User: Which surface of bacterial DNA-deoxyinosine glycosylase does this 84-residue minibinder cover?

Target: MNTVTSFPPLSRPGATVLILGSMPGVASLRAQEYYAHPRNHFWPIMASMVGFDLAAPYAERVDALTGAGFAVWDVLQSCVRAGSLDSAIQAGTRVPNDFAAFFAAHPQIRLVGFNGAEAEKSFNSHVLPGLQSAAGLRYARLPSSSPAHAVGFDYKLTAWRAALAGQAYVN

Starting binder: NNYWESEEEYELAYNFYREIAKTLYREMKKRGMTLDEMLDSVDTEPFSEEVEDYLLLVNDMSSEELKLFEFVLKEVEKEMEAEQ

Co-folded model of the target and the binder:
């Protein structure tokens, strides 16, 4: 049984869009970087949308991403699980992040894009019931960037562009 | 049941999961390890890049994705054992 702790958000105060996952995967926890699995489409999608060099160091990719008005976070702050699988999460151990404080610090966010169905389900179950000041936020479910979501990159990019374009400025 | 939004999306996942399952099954037999043992040891055992990528991928699957993967793995195990 291990306590798993998610990462601080990637953001600037002026963010207009939050991209939200449920919890970091094993590759991301090892690297201490969002979406670190080599097959994850997140960074390729955002490189295409924002215009940064996909081969750039992580810190530069983050700087370009947040500079374009995107924030990145996960629903859960912590949980306890026997392995890396969501099915191994021990009941009653999910601790959501403080979204009320986060949205207060980022008053220009108008859109939350869920990176996959699990993120949306987790947010609706563990965050929305206690969230008092979410009026005016729009929500979109994005096809998961996970390699286990086997649709092609072009399909994912098209859907992500359709949901997110015009909400954050890109090159 | 309806996690997969189309028959095409399901078929893409099914075919990809068969590729993963075949690779991992061969490694399981080569090492004399179960899948769970390999998943738990991804940080400590020297796996090839391809096998490690697949183990990390399986570790990150949602509940619905894992259900399909486990079904596919059983099919692959039967097929490859029959080829013995």
């Amino acid at each position: 049984m291990n306590t798993v702790t998610s990462f601080p958000p990637l953001s600037r105060p002026g963010a207009t869009v939050l991209i939200l996952g449920s919890m970091p995967g094993v590759a991301s926890l090892r690297a201490q970087e969002y979406y670190a699995h080599p097959r994850n489409h997140f960074w390729p999608i955002m490189a295409s949308m924002v215009g940064f060099d996909l081969a750039a160091p992580y810190a530069e990719r983050v700087d370009a991403l947040t500079g374009a008005g995107f924030a990145v976070w996960d629903v859960l702050q912590s949980c306890v699980r026997a392995g890396s699988l969501d099915s191994a999460i021990q009941a009653g151990t999910r601790v959501p992040n403080d979204f009320a404080a986060f949205f207060a610090a980022h008053p220009q966010i108008r859109l939350v894009g869920f990176n996959g169905a699990e993120a949306e389900k987790s947010f609706n179950s563990h965050v929305l019931p206690g969230l008092q000041s979410a009026a005016g936020l729009r929500y979109a479910r994005l096809p998961s960037s996970s390699p286990a979501h086997a649709v092609g990159f072009d399909y994912k990019l098209t859907a992500w562009r359709a949901a997110l374009a015009g909400q954050a400025y890109v090159n | 049941n309806n996690y997969w939004e189309s028959e095409e999306e399901y078929e893409l996942a099914y075919n990809f999961y068969r590729e993963i399952a075949k690779t991992l099954y061969r490694e399981m037999k080569k090492r004399g390890m179960t899948l769970d043992e390999m998943l738990d040891s991804v940080d400590t055992e020297p796996f090839s890049e391809e096998v490690e990528d697949y183990l990390l991928l399986v570790n990150d699957m949602s509940s619905e994705e894992l259900k399909l993967f486990e079904f596919v793995l059983k099919e692959v195990e039967k097929e490859m054992e029959a080829e013995q």

Model: It covers mostly loops, around the target's His37, Ser84 and Pro147 to Val151, plus a helix bearing Val26, Ala27 and Arg30. The binder's first and third helices supply most of the contacts. All structures and outcomes here are computed predictions, untested by experiment.

User: What happens with binder alanine 13 to valine, in the first helix?

Model: Ala13 only grazes the target's Ala150. The mutant underperforms in silico. Valine rests more fully against Ala150, but its branched side chain may crowd the spot or suit the helix less well.

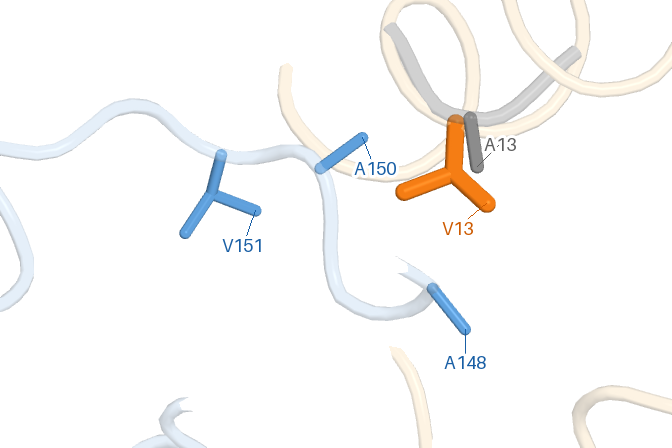
Alanine 13 to valine near the target's Ala148, Ala150 and Val151, with the old side chain gray, the new one orange and target residues blue. Each close-up shows one of several predicted models, with close polar atoms joined by dashes; the description keeps to bonds found in a majority of the models.

User: And aspartate 60 to serine with methionine 61 to phenylalanine?

Model: Asp60, in the third helix, touches the target's Gly25 and hydrogen-bonds to its Val26 backbone; Met61 meets its Ala148. Predicted performance is level. Serine loses the bond and phenylalanine keeps the Ala148 contact. A new backbone bond from binder Asn59 to target Asp86 may compensate.

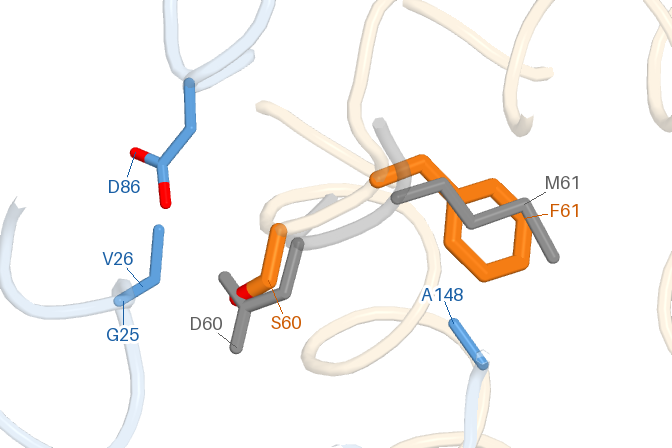
Aspartate 60 to serine and methionine 61 to phenylalanine, with target Gly25, Val26, Asp86 and Ala148.

User: What about leucine 57 to serine?

Model: This third-helix leucine lies against the target's Pro147 and Ala148. In silico, serine underperforms. It hydrogen-bonds to target His37 but leaves that nonpolar patch, and binder Tyr17 stops nestling against Ala148. The site probably needs hydrophobic bulk.

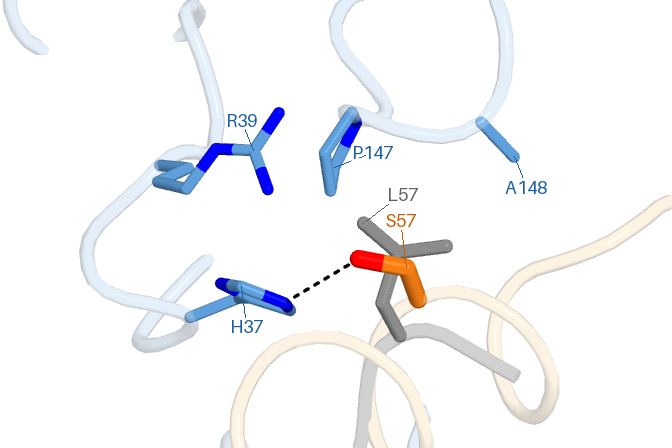
Leucine 57 to serine, with target His37, Pro147 and Ala148.

User: Threonine 44 to isoleucine?

Model: Thr44 sits in a binder loop without lasting target contact. This mutant underperforms in silico. Isoleucine makes no steady contact either, but neighboring Asp43 loses its salt bridge to target Arg30, perhaps because the loop shifts.

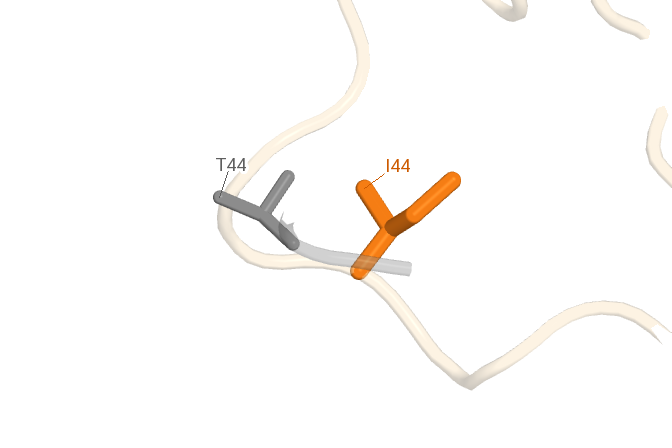
Threonine 44 to isoleucine, with the old binder overlaid on the new pose and no target residue near enough to draw.

User: How about glutamate 9 to arginine, leucine 56 to glutamine and methionine 61 to valine?

Model: They touch the target's Val151, its Val26 and Ala27, and its Ala148, respectively. Together the mutations underperform badly in silico, and the binder cannot be placed reliably. A polar group at the nonpolar Val26 patch could be costly, but no mutation is isolated.

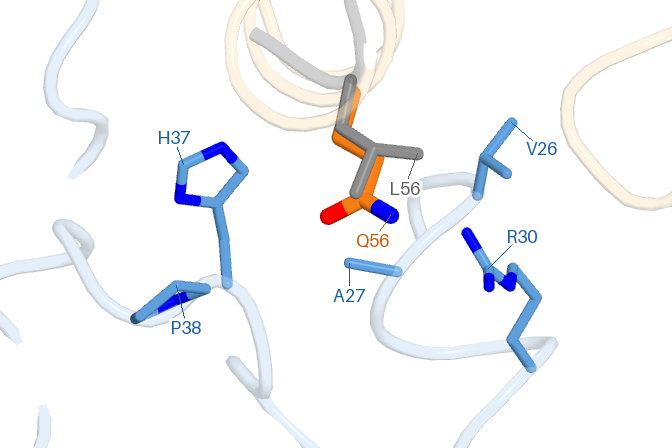
Leucine 56 to glutamine, with target Val26, Ala27 and Arg30.

User: Alanine 13 to tyrosine with phenylalanine 16 to methionine?

Model: Both face the target's Ala150, the alanine only lightly. The pair underperforms in silico. Tyrosine touches Ala150 and hydrogen-bonds to target His149, and methionine spans Ala148 and Ala150, but binder Tyr17 loses its snug fit against Ala148. As with valine, bulk at 13 may be unwelcome, though methionine could contribute.

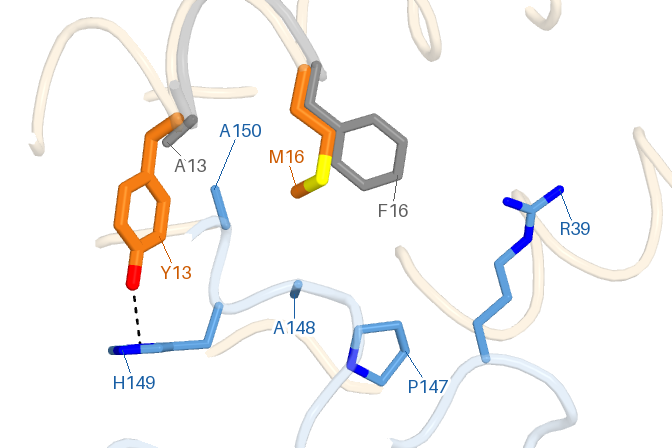
Alanine 13 to tyrosine and phenylalanine 16 to methionine, with target Ala148, His149 and Ala150.

User: What does aspartate 43 to asparagine do?

Model: Asp43 forms a salt bridge from its loop to target Arg30. The mutant outperforms the start in silico and becomes the working design. Asparagine hydrogen-bonds to Arg30 instead. Binder Glu52 already pairs with that arginine, so a neutral partner may avoid crowding negative charges.

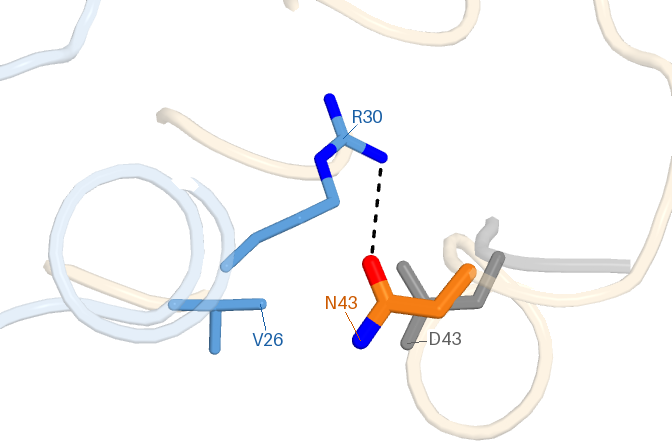
Aspartate 43 to asparagine, with target Val26 and Arg30.

User: Glutamate 45 to glutamine with glutamate 65 to glutamine?

Model: Glu45, in a loop, has no stable target contact; Glu65, in the fourth helix, touches target Ala148. The mutant matches the working design in silico. Gln45 stays free and Gln65 keeps its contact, suggesting neither charge is essential.

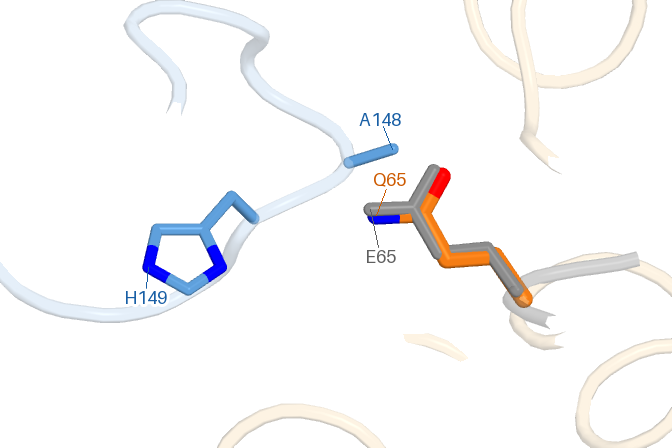
Glutamate 65 to glutamine, with target Ala148 and His149.

User: And asparagine 1 to serine with glutamate 65 to glutamine?

Model: The terminal Asn1 holds nothing on the target, while Glu65 meets its Ala148. The prediction hardly moves. Serine stays free, Gln65 still meets Ala148, and gains and losses elsewhere may cancel.

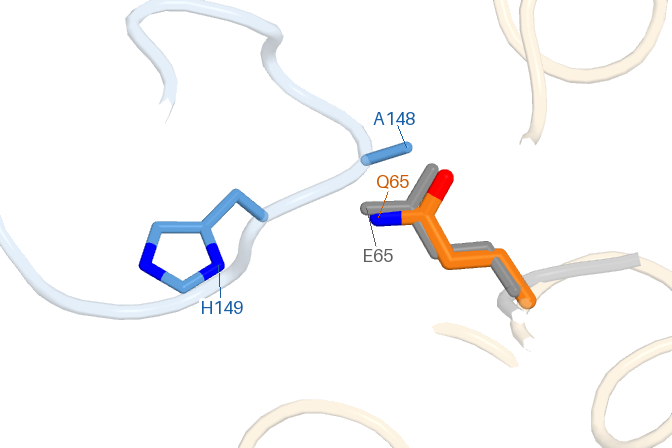
Glutamate 65 to glutamine beside target Ala148 and His149.

User: Leucine 57 to isoleucine, asparagine 59 to leucine and serine 63 to aspartate?

Model: Leu57 covers the target's Pro147 and Ala148. Asn59 touches its Val26 and hydrogen-bonds to Ser84, while Ser63 skims its Glu118 and Lys121. The result is a tie in silico. Ile57 adds target His37, Leu59 adds Leu85, and Asp63 only brushes Glu118. Lost hydrogen bonds to Ser84 may offset the added packing.

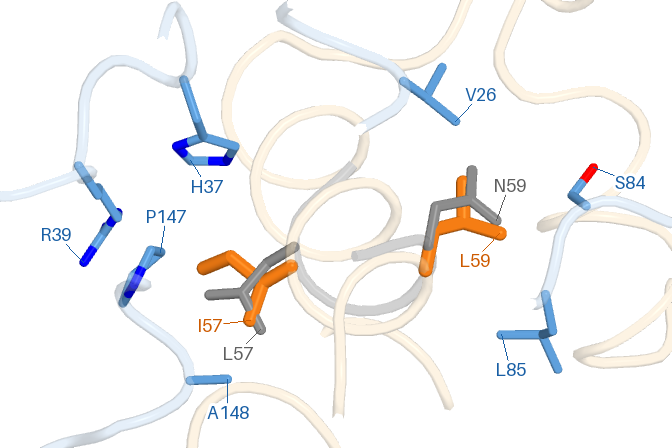
Leucine 57 to isoleucine and asparagine 59 to leucine, with target Val26, His37, Ser84, Leu85 and Pro147.

User: Asparagine 43 to tyrosine with leucine 57 to isoleucine?

Model: Asn43 hydrogen-bonds to the target's Arg30, and Leu57 covers its Pro147 and Ala148. This mutant holds even in silico. Tyrosine leans on target Val26 and Arg30, and isoleucine reaches His37, but binder Glu52 loses its salt bridge, possibly cancelling any benefit.

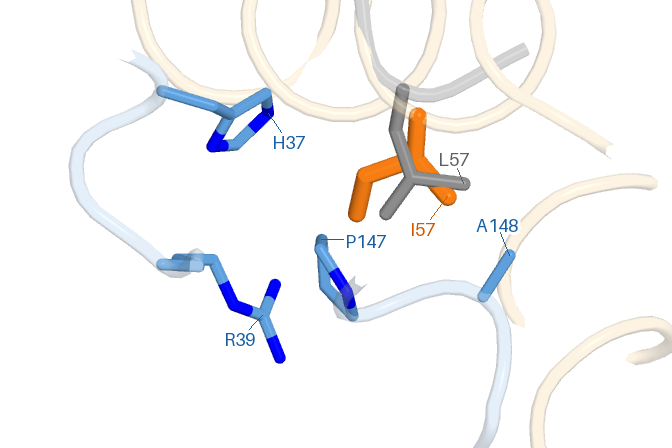
Leucine 57 to isoleucine among target His37, Pro147 and Ala148.

User: What about glutamate 9 to aspartate?

Model: Glu9, in the first helix, rests on target Val151. Aspartate underperforms in silico. It still touches Val151, though binder Tyr3 leaves target Ala117. The shorter side chain, which is less favorable in helices, may subtly reposition this end of the binder.

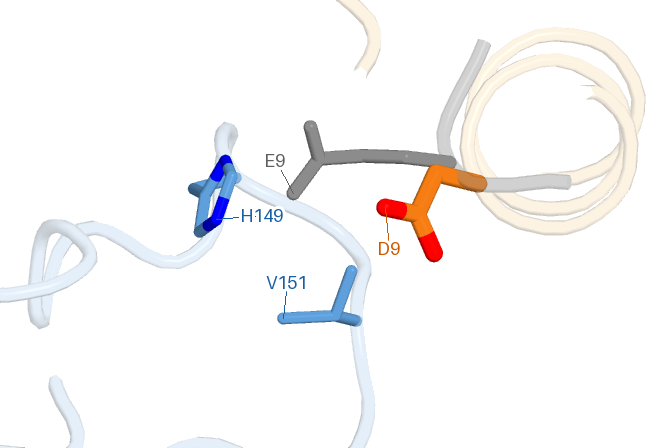
Glutamate 9 to aspartate, with target His149 and Val151.

User: And glutamate 9 to aspartate, serine 63 to aspartate and glutamate 65 to glutamine?

Model: The original residues touch the target's Val151, skim its Glu118 and Lys121, and meet its Ala148, respectively. The combination underperforms sharply in silico, with no dependable binding arrangement. Asp9 may contribute, and Asp63 could repel Glu118, although an earlier mutant tolerates it.

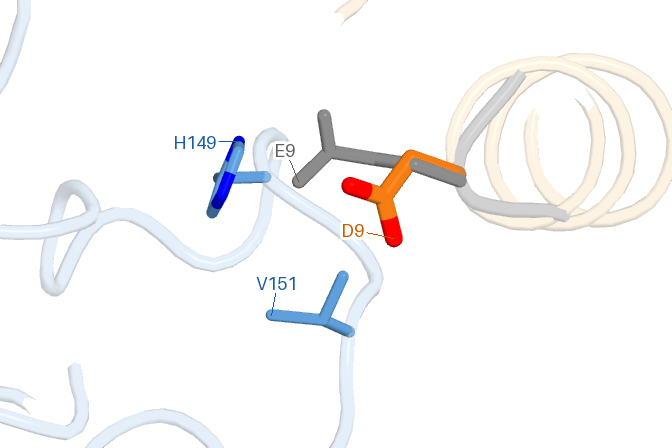
Glutamate 9 to aspartate, overlaid on the earlier design's pose, with target His149 and Val151.

User: Asparagine 59 to leucine with leucine 73 to phenylalanine?

Model: Asn59 contacts the target's Val26 and Ser84; Leu73, in the fourth helix, has no steady target partner. In silico the pair outperforms the working design and replaces it. Leu59 trades the Ser84 hydrogen bond for contact with target Leu85, and binder Tyr54 meets target Arg39. Phe73 stays off the interface but might adjust the fold, so neither mutation earns sole credit.

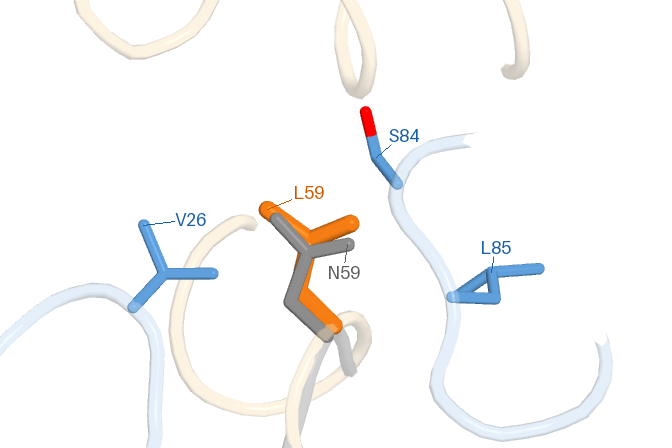
Asparagine 59 to leucine, with target Val26, Ser84 and Leu85.

User: Glutamate 9 to aspartate, glutamate 49 to lysine and leucine 57 to isoleucine?

Model: Glu9 touches the target's Val151, Leu57 covers its Pro147 and Ala148, and third-helix Glu49 is free. Predicted performance stays about the same. Asp9 keeps its contact, Lys49 grazes target Pro38, and Ile57 adds His37. The latter mutations may offset a cost from aspartate.

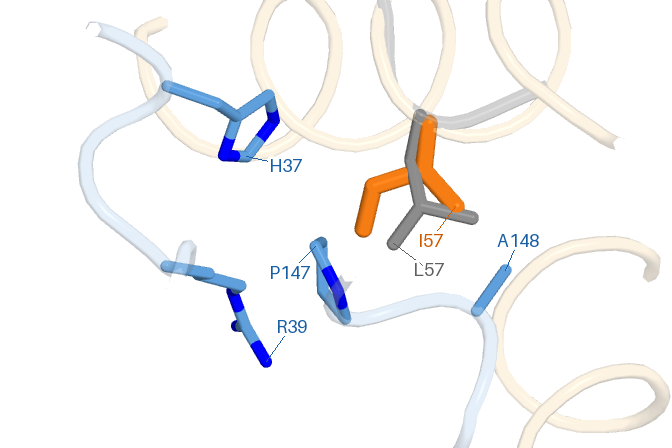
Leucine 57 to isoleucine, with target His37, Arg39, Pro147 and Ala148.

User: Leucine 12 to phenylalanine, tyrosine 54 to glutamate and leucine 59 to tryptophan?

Model: Leu12 lies on the target's Val151, Tyr54 on its Arg39, and Leu59 on its Val26, Ser84 and Leu85. The mutant underperforms by a wide margin in silico. Glu54 gains a salt bridge to Arg39, but Phe12 merely brushes target Ala150, and Trp59 swaps Ser84 and Leu85 for Gly83. Binder Glu5 also loses target Arg141. The large rings may displace the binder.

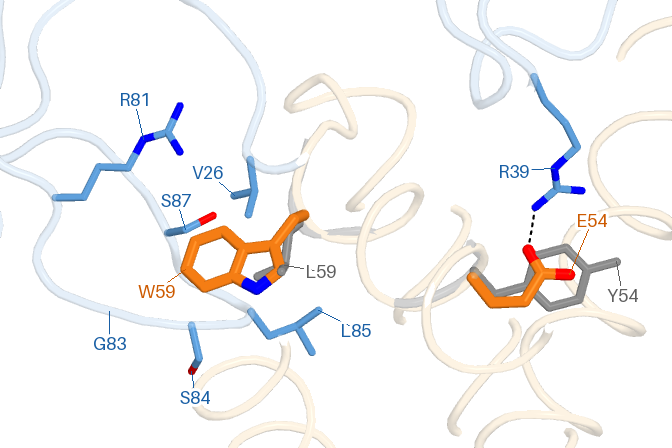
Leucine 59 to tryptophan and tyrosine 54 to glutamate, with target Val26, Arg39, Gly83 and Leu85.

User: Glutamate 49 to lysine, leucine 57 to isoleucine and glutamate 65 to glutamine?

Model: Glu49 is free, Leu57 covers the target's Pro147 and Ala148, and Glu65 touches that same alanine. This mutant outperforms in silico and becomes the working design. Lys49 grazes target Pro38, Ile57 adds His37, and Gln65 keeps Ala148. Binder Leu12 also reaches target Ala150, and Leu59 forms a backbone bond with target Asp86. Closer packing and less negative charge may help, but the contributions cannot be separated.

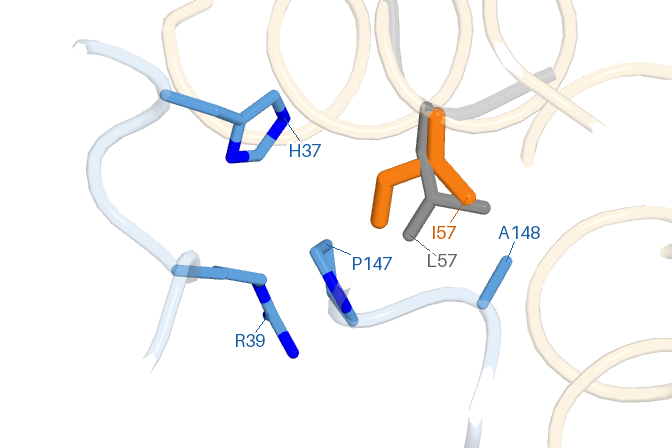
Leucine 57 to isoleucine beside target His37, Pro147 and Ala148.

User: Which design is best overall?

Model: That one, which far outperforms the start in silico and has a confidently predicted interface. It carries Asn43, Lys49, Ile57, Leu59, Gln65 and Phe73.

Final binder: NNYWESEEEYELAYNFYREIAKTLYREMKKRGMTLDEMLDSVNTEPFSKEVEDYLLIVLDMSSEQLKLFEFVFKEVEKEMEAEQ

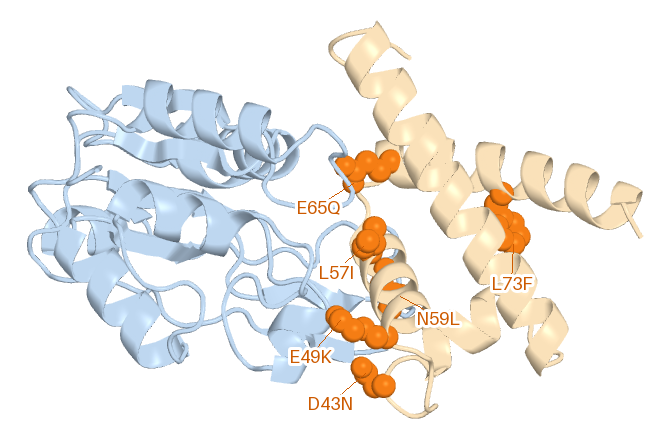
The final complex, with the target pale blue, the binder pale orange and side chains differing from the start as orange spheres.

User: What does this target want from a binder?

Model: The predictions favor medium-sized hydrophobic side chains along the binder's third helix: Leu56 over the target's Val26 and Ala27, Ile57 against its His37, Pro147 and Ala148, and Leu59 by its Val26 and Leu85. In the first helix, binder Leu12, Phe16 and Tyr17 cover the target's Ala148 to Val151 stretch, with a small residue preferred at 13 and glutamate at 9.

Polar contacts complete the interface: binder Glu5 with target Arg141, binder Asp60 with the target's Val26 backbone, and binder Glu52 and neutral Asn43 with target Arg30.

The predictions disfavor serine at binder position 57, valine at 13, aspartate at 9 and isoleucine at 44. Glutamine at 56 and large rings at 12, 13 or 59 are also suspect, though they appear only in combinations.